# Fitting a helical minibinder to FlgC

The starting design is a 73-residue minibinder that lays two helices against a mostly helical face of the flagellar basal-body rod protein FlgC, from the Cyanobacteriota/Melainabacteria group. The structures and outcomes described here come from a computational model and remain unverified predictions.

Target sequence: MGLNRAMDISVSGIEAQRITMELIASNLANINTTRTVYGGPYRRRVPVLSEKSLSFAEELSRAERKLHGGGVEVTEVVEDSSPFQKVYKPGHPDADEQGFVSLPNVDMSTEMVDLMYSSRLYEANITAFNATKKMMQDTLQLP

Starting binder: DAVREILRNTEQVLPILKKVIDLLEEQAKDSDDDDDDAEKISDDIRDAQQLLADIDRFFRRFKKLWKEEEEKE

Backbone model:
């Protein structure tokens, strides 16, 4: 395994986690958005991670990213199919005939758990990158 | 080039975490301090602040090492 490949793996992991954190922030920013430009409440958005090594590697990569990941990337962003949350707010402009408002299927606790997990993976990738960079500096003869 | 990609991604993460902290603080303003929900939101804010501090510290150390590498070249 070359040092350049180890650095590329760290970069790909960092990019994936940055995108994940962006989606989390967007979900939290829209946690009370009852009406989007496309109609209806905001839906939770989640990243789809993809790897060229197929579905088995996908399962392993979630559990063993610290060992040997092939490149991991976010290939698309999809909406969570979970049902909207309904809250009784009869004075709300978007309330239905029964006084209920449909709110996004975003749960703050879930988003915070995902954020902490993603941040731990982010730090791990930076640590791995720094270790790889130090090894390259010790043997560096190339730009 | 890999170093520049890491710096670019890390620079984008810091404002994301600050935005999350701001959103959590707005939620805390809507809750009473005696509620279980208010206590949970306060814990989430503390956790997010710690994550921001940790990543900011790593970013500053990483950026300093990159600057030294650039001067060498």
């Amino acid at each position: 395994m070359g040092l350049n490949r180890a650095m590329d793996i760290s970069v790909s992991g960092i990019e994936a986690q940055r995108i994940t954190m962006e989606l989390i922030a967007s979900n939290l920013a829209n946690i009370n958005t009852t009406r989007t430009v496309y109609g209806g409440p905001y839906r939770r958005r989640v990243p789809v991670l993809s790897e060229k090594s197929l579905s088995f590697a996908e399962e392993l990569s979630r559990a063993e990213r610290k060992l040997h990941g092939g490149g991991v990337e976010v290939t698309e962003v999809v909406e969570d199919s979970s049902p909207f949350q309904k809250v009784y707010k009869p004075g709300h402009p978007d309330a239905d005939e029964q006084g209920f408002v449909s709110l996004p299927n975003v749960d703050m606790s879930t988003e915070m758990v995902d954020l902490m997990y993603s941040s731990r993976l982010y730090e791990a990738n930076i640590t791995a990158f720094n270790a790889t960079k130090k090894m390259m500096q010790d043997t560096l003869q190339l730009p | 080039d890999a170093v520049r990609e890491i710096l670019r991604n890390t620079e984008q993460v810091l404002p994301i975490l600050k935005k999350v902290i701001d959103l959590l603080e707005e939620q805390a303003k809507d809750s009473d301090d005696d509620d279980d929900d208010a206590e949970k939101i306060s814990d989430d804010i503390r956790d997010a602040q710690q994550l921001l501090a940790d990543i900011d510290r790593f970013f500053r150390r990483f950026k300093k090492l990159w600057k030294e590498e650039e001067e060498k070249e």

The binder's first helix runs from the target's Val11 and Phe129, past Arg18 and Met21, to Leu28 and Met108. Its second helix returns along the target's Met112, Met116, Glu123 and Phe129. Each step makes one or more swaps in the parent, the best design up to that point.

## Step 1: Leu23 to Arg

Swapping the binder's Leu23 to Arg sends the design far down the ranking. Leucine rests against the target's Leu28 and Ala29, a nonpolar patch that may be a poor home for a charge. The variant has no reliable pose, so its contacts cannot confirm that idea.

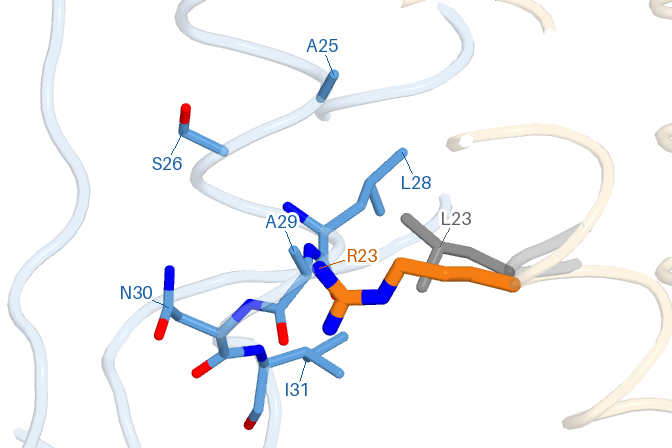
Leu23 to Arg, overlaid on the parent's pose near Ala25, Leu28 and Ala29, with the old side chain gray, the new one orange and target residues blue. Only one of the repeated predictions is pictured each time, with dashes for its possible hydrogen bonds; the description keeps to bonds found in a majority of the models.

## Step 2: Val3 to Trp, Asp54 to Arg

With Val3 changed to Trp and Asp54 to Arg, predicted affinity rises sharply. Valine touched the target's Phe129, whereas the larger tryptophan lies against Lys133. On the second helix, Asp54 sat near the target's similarly negative Glu123, and arginine turns that likely repulsion into a salt bridge. Either swap could drive the gain, and both enter the new parent.

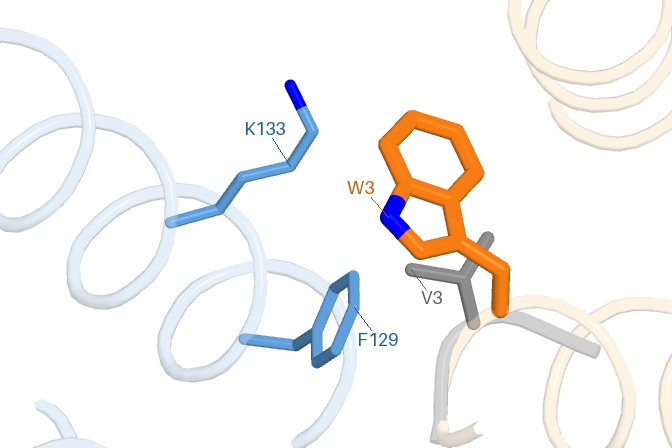
Val3 to Trp beside the target's Phe129 and Lys133.

## Step 3: Gln12 to Tyr

Changing Gln12 to Tyr gives a design that ranks lower. Glutamine both touches the target's Arg18 and hydrogen-bonds to it, while tyrosine keeps only the packing. The lost bond probably matters, even though the binder's Glu69 gains one to the target's Gln137.

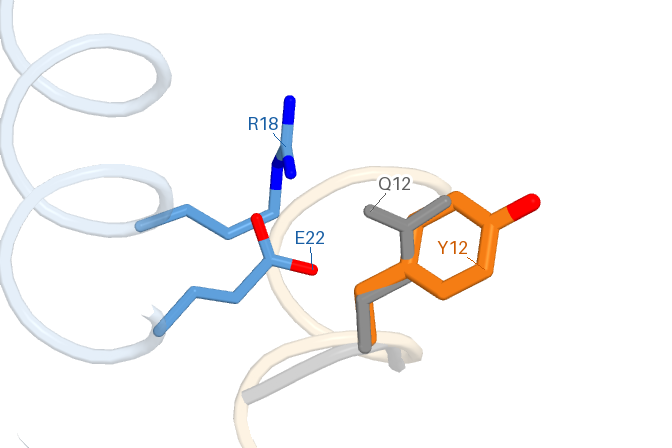
Gln12 to Tyr with the target's Arg18 and Glu22.

## Step 4: Ala2 to Leu

Predicted affinity falls when Ala2 becomes Leu. Alanine meets the target's Phe129, and leucine extends that contact to Met7 and Val11. Extra nonpolar packing would normally look attractive, so the contacts leave this drop unexplained.

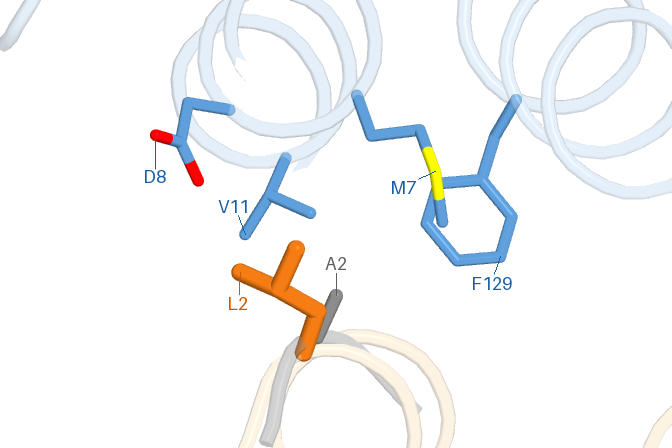
Ala2 to Leu among the target's Met7, Asp8, Val11 and Phe129.

## Step 5: Leu23 to Arg

Leu23 to Arg, now made in the step 2 parent, again ranks far lower. This time there is a pose to inspect: arginine keeps the contacts with the target's Leu28 and Ala29 and adds a hydrogen bond to the Leu28 backbone. In this setting, that bond may not repay the cost of bringing a charge to a greasy patch.

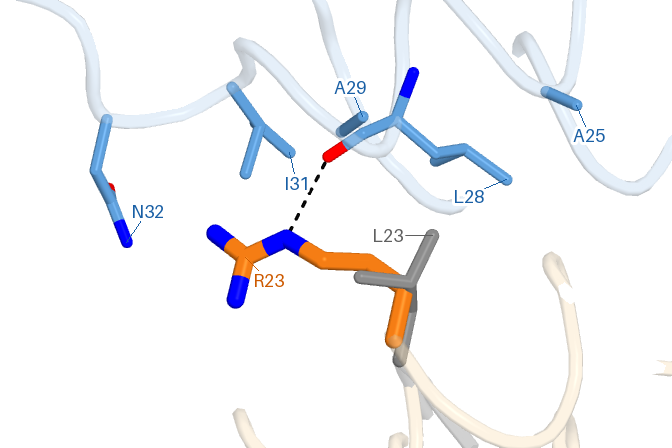
Leu23 to Arg near the target's Leu28, Ala29, Ile31 and Asn32.

## Step 6: Val13 to Ile

Replacing Val13 with Ile lifts the ranking. Both side chains nestle among the target's Arg18, Met21 and Tyr122. Isoleucine keeps valine's branched shape and adds a carbon, plausibly filling the same space more snugly. This design becomes the parent.

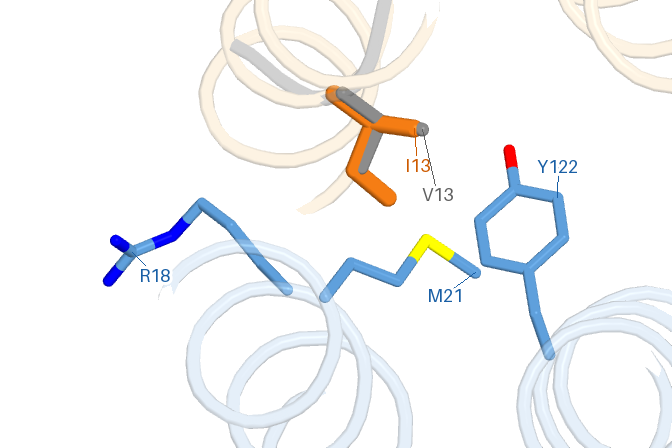
Val13 to Ile among the target's Arg18, Met21 and Tyr122.

## Step 7: Thr10 to Tyr, Phe58 to His, Glu69 to Tyr

Together, Thr10 to Tyr, Phe58 to His and Glu69 to Tyr lower predicted affinity. Tyr10 touches the target's Tyr122 and Ile126 but gives up threonine's hydrogen bond to Tyr122. His58 leans on Glu123, where phenylalanine only grazed Tyr122 and Ile126. Tyr69 finds no lasting partner in place of glutamate's faint contact with Gln137.

The binder's Asn9 also trades its hydrogen bond to the target's Arg18 for bonds to Glu15 and Tyr122. This disturbed polar network may be the cost, though no single swap can be blamed.

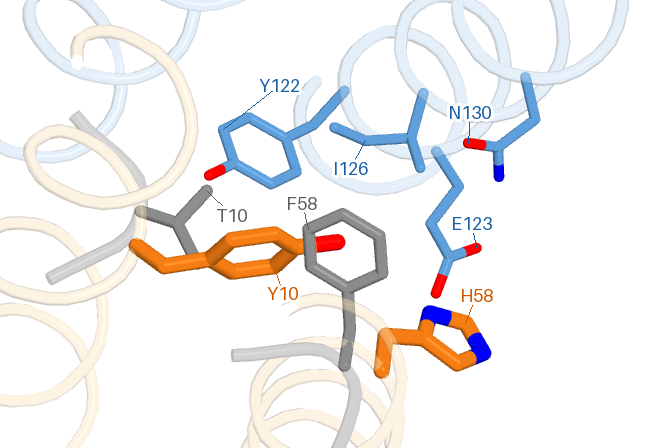
Thr10 to Tyr and Phe58 to His around the target's Tyr122, Glu123, Ile126 and Asn130.

## Step 8: Ala2 to Gly, Ile55 to Asn, Phe62 to Asn

The design combining Ala2 to Gly, Ile55 to Asn and Phe62 to Asn ranks below the parent. Glycine loses alanine's contact, in this parent, with the target's Met7. Ile55 and Phe62 covered the target's Tyr122 and Phe129, while the asparagines instead hydrogen-bond to Ser119 and Asn130. Those bonds seem a poor exchange for packing on aromatic rings, and glycine may also loosen the helix.

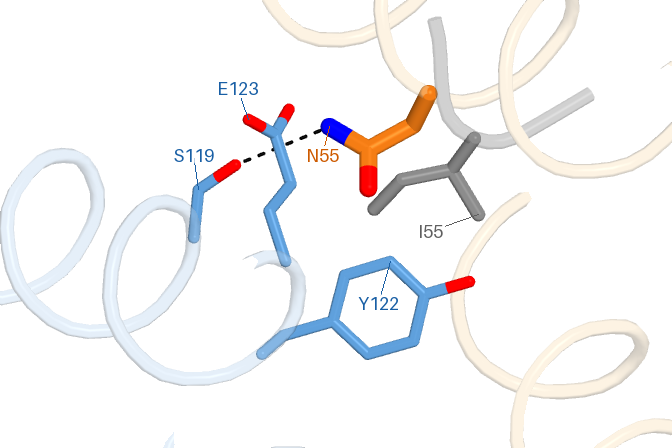
Ile55 to Asn near the target's Ser119, Tyr122 and Glu123.

## Step 9: Leu17 to Ser, Leu23 to Glu, Asp47 to Val

Leu17 to Ser, Leu23 to Glu and Asp47 to Val bring a steep fall in predicted affinity. In the parent, Leu17 meets the target's Leu115, Leu23 meets Leu28 and Ala29, and Asp47 meets Met116. The variant cannot be placed with confidence. Turning both leucines polar is a plausible cause, since it strips nonpolar surface from the first helix.

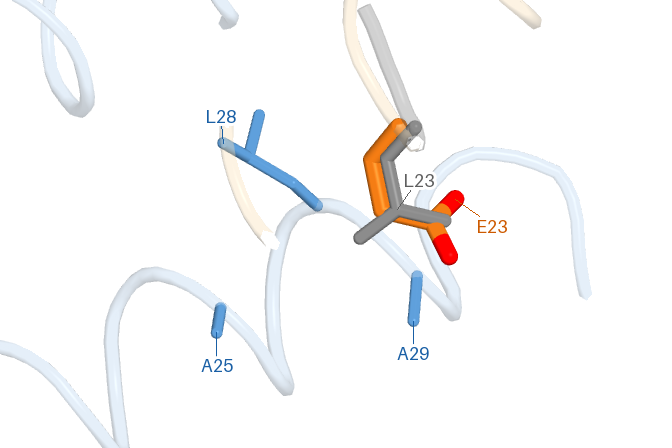
Leu23 to Glu beside the target's Ala25, Leu28 and Ala29.

## Step 10: Asp44 to Phe, Ala48 to Trp

Swapping Asp44 to Phe and Ala48 to Trp leaves the design ranked far lower. Aspartate lay against the target's Met112, and alanine just brushed Met116. Aromatic rings can suit methionines, but these may be too bulky for the gap. With no dependable pose, crowding remains a guess.

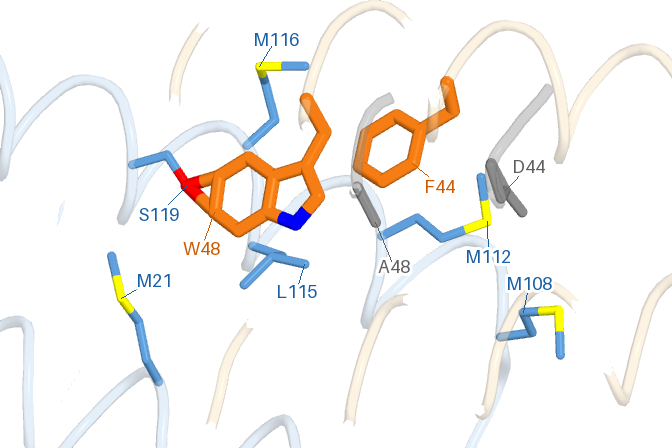
Asp44 to Phe and Ala48 to Trp near the target's Met112, Leu115 and Met116.

## Step 11: Lys19 to Pro

Predicted affinity drops heavily on changing Lys19 to Pro. Lysine only skims the target's Ala25 and Ala29, and proline makes no stable contact. Proline lacks the backbone NH that a helix needs for hydrogen bonding, so it probably distorts the first helix. Consistent with that, the binder's Leu23, a turn away, loses touch with Ala29.

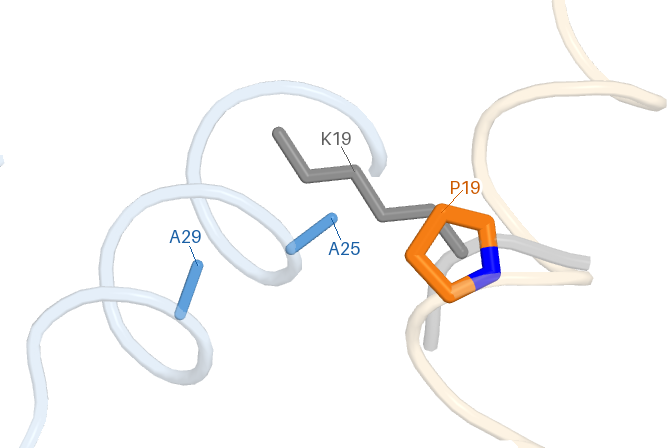
Lys19 to Pro opposite the target's Ala25 and Ala29.

## Step 12: Val20 to Ile, Leu23 to Arg

Pairing Val20 to Ile with Leu23 to Arg leaves the ranking essentially unchanged, and the parent stays. Ile20 keeps valine's contacts with the target's Ala25 and Leu28 and also reaches Leu115. Arg23 makes the same contacts as in step 5. Its cost evidently depends on context: fuller packing at position 20 may offset it, though this parent also differs by carrying Ile13.

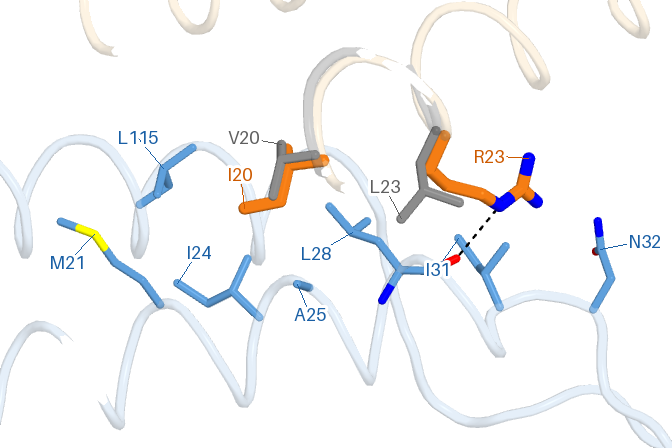
Val20 to Ile and Leu23 to Arg around the target's Ala25, Leu28 and Leu115.

## Step 13: Ala48 to Glu, Ile55 to Leu

Ala48 to Glu with Ile55 to Leu ranks far below the parent. Where alanine hardly reached the target's Met116, glutamate presses on Leu115 and Met116, hydrogen-bonds to Ser119 and forms a salt bridge with Arg120. Leu55 keeps isoleucine's contact with Tyr122 and adds Glu123.

These gains do not explain the result. The binder's Asn9 and Val20 do lose packing with the target's Arg18 and Leu28, respectively, hinting that a larger residue at 48 may shift the whole binder.

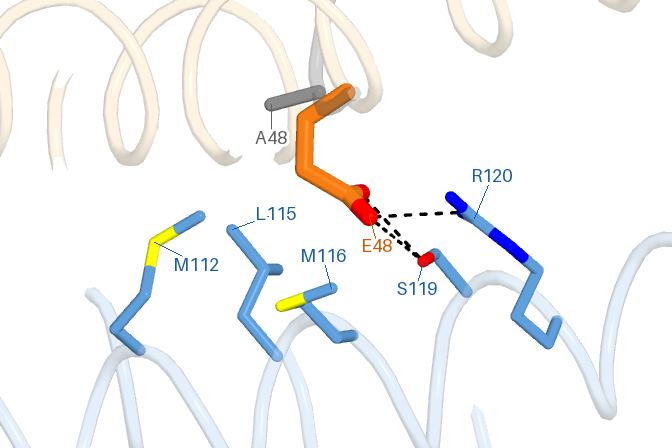
Ala48 to Glu near the target's Leu115, Met116, Ser119 and Arg120, with the old binder overlaid on the new pose.

## Step 14: Leu23 to Ile, Asp47 to Asn

Predicted affinity holds about steady with Leu23 to Ile and Asp47 to Asn. Isoleucine covers the target's Leu28 and Ala29 as leucine did, and asparagine takes over aspartate's contact with Met116. Similar size and the same partners fit the even result, and neither swap is kept.

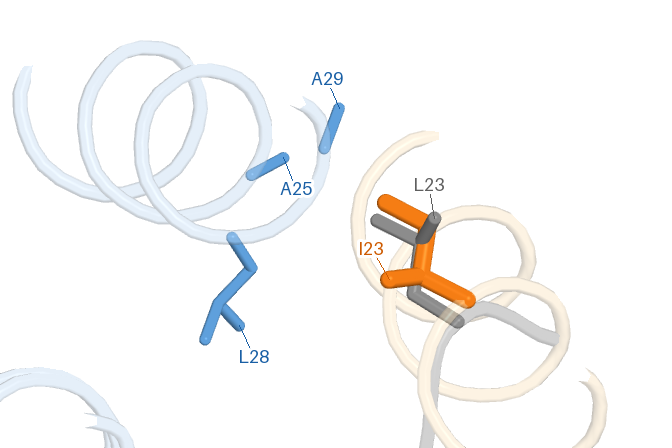
Leu23 to Ile against the target's Ala25, Leu28 and Ala29.

## Step 15: Asp47 to Val

On its own, Asp47 to Val makes little difference to the ranking and is not retained. Valine adds the target's Met112 to the existing Met116 contact, while the binder's Trp66 replaces Trp3 against the target's Lys133. Position 47 appears tolerant, which points to the leucine swaps as the likelier trouble in step 9.

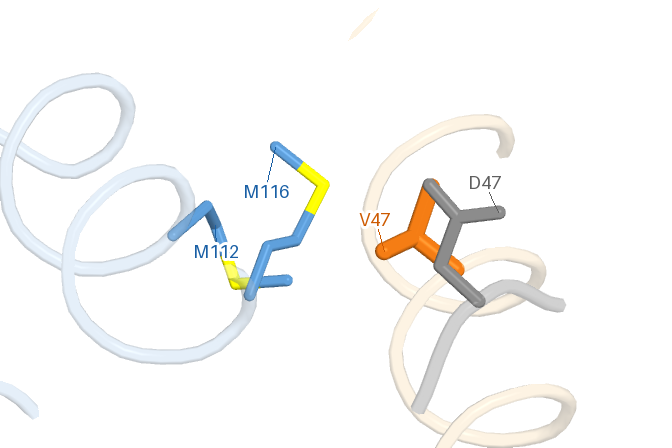
Asp47 to Val beside the target's Met112 and Met116.

## Step 16: Val20 to Ile, Leu51 to Ile, Phe58 to Asn

The design with Val20 to Ile, Leu51 to Ile and Phe58 to Asn ranks higher and becomes the parent. Ile20 keeps the target's Ala25 and exchanges Leu28 for Leu115. Ile51 spreads from leucine's contact with Ser119 onto Leu115 and Met116. Asn58 only grazes Glu123, replacing a phenylalanine that was itself marginal at the interface. Both helices now close around Leu115, a plausible source of the gain, although the swaps' separate effects are unknown.

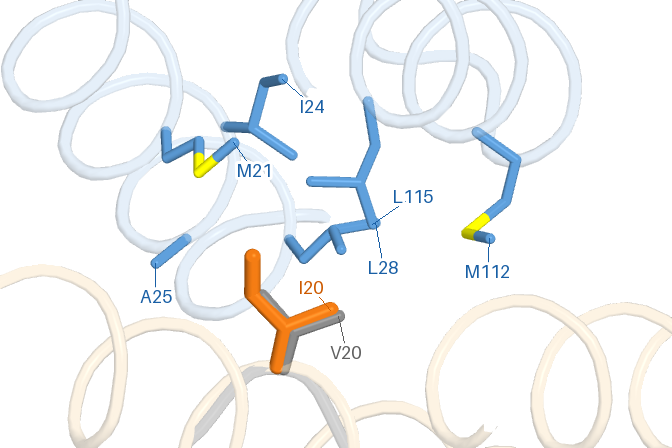
Val20 to Ile near the target's Ala25, Leu28, Met112 and Leu115.

## What FlgC asks of a binder

The best design overall comes from step 16 and carries Trp3, Ile13, Ile20, Ile51, Arg54 and Asn58. It ranks far above the start, with a confidently predicted interface.

Final binder: DAWREILRNTEQILPILKKIIDLLEEQAKDSDDDDDDAEKISDDIRDAQQILARIDRNFRRFKKLWKEEEEKE

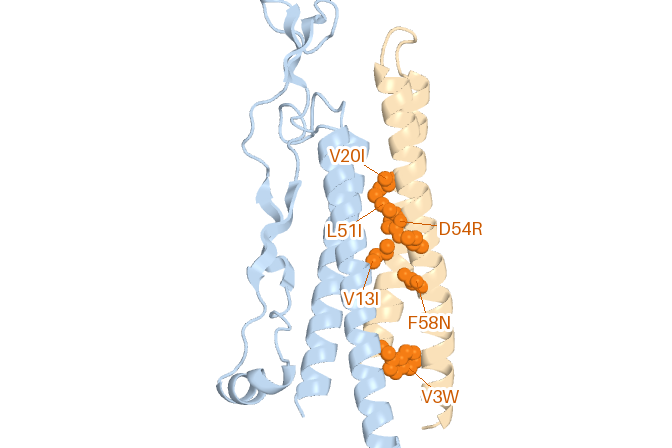
The final complex, with the target pale blue, the binder pale orange and side chains that differ from the start as orange spheres.

The predictions favor medium-sized nonpolar side chains along the middle of the interface. The binder's Ile13 sits among the target's Arg18, Met21 and Tyr122, Leu17 meets Met21, Ile20 and Ile51 flank Leu115, and Leu23 covers Leu28 and Ala29. Further along, the binder's Ile55 covers the target's Tyr122, while Trp3, Phe62 and Trp66 gather around Phe129. Of these, only Ile13 shows a gain in isolation.

The favored polar residues have matching partners: the binder's Asn9 and Gln12 hydrogen-bond to the target's Arg18, Thr10 bonds to Tyr122, and a positive Arg54 faces Glu123.

The predictions argue against proline within the first helix and against making the nonpolar contacts polar. A charge at binder position 23 is usually costly, and designs that enlarge Ala2 or Ala48 rank lower even when they add contacts.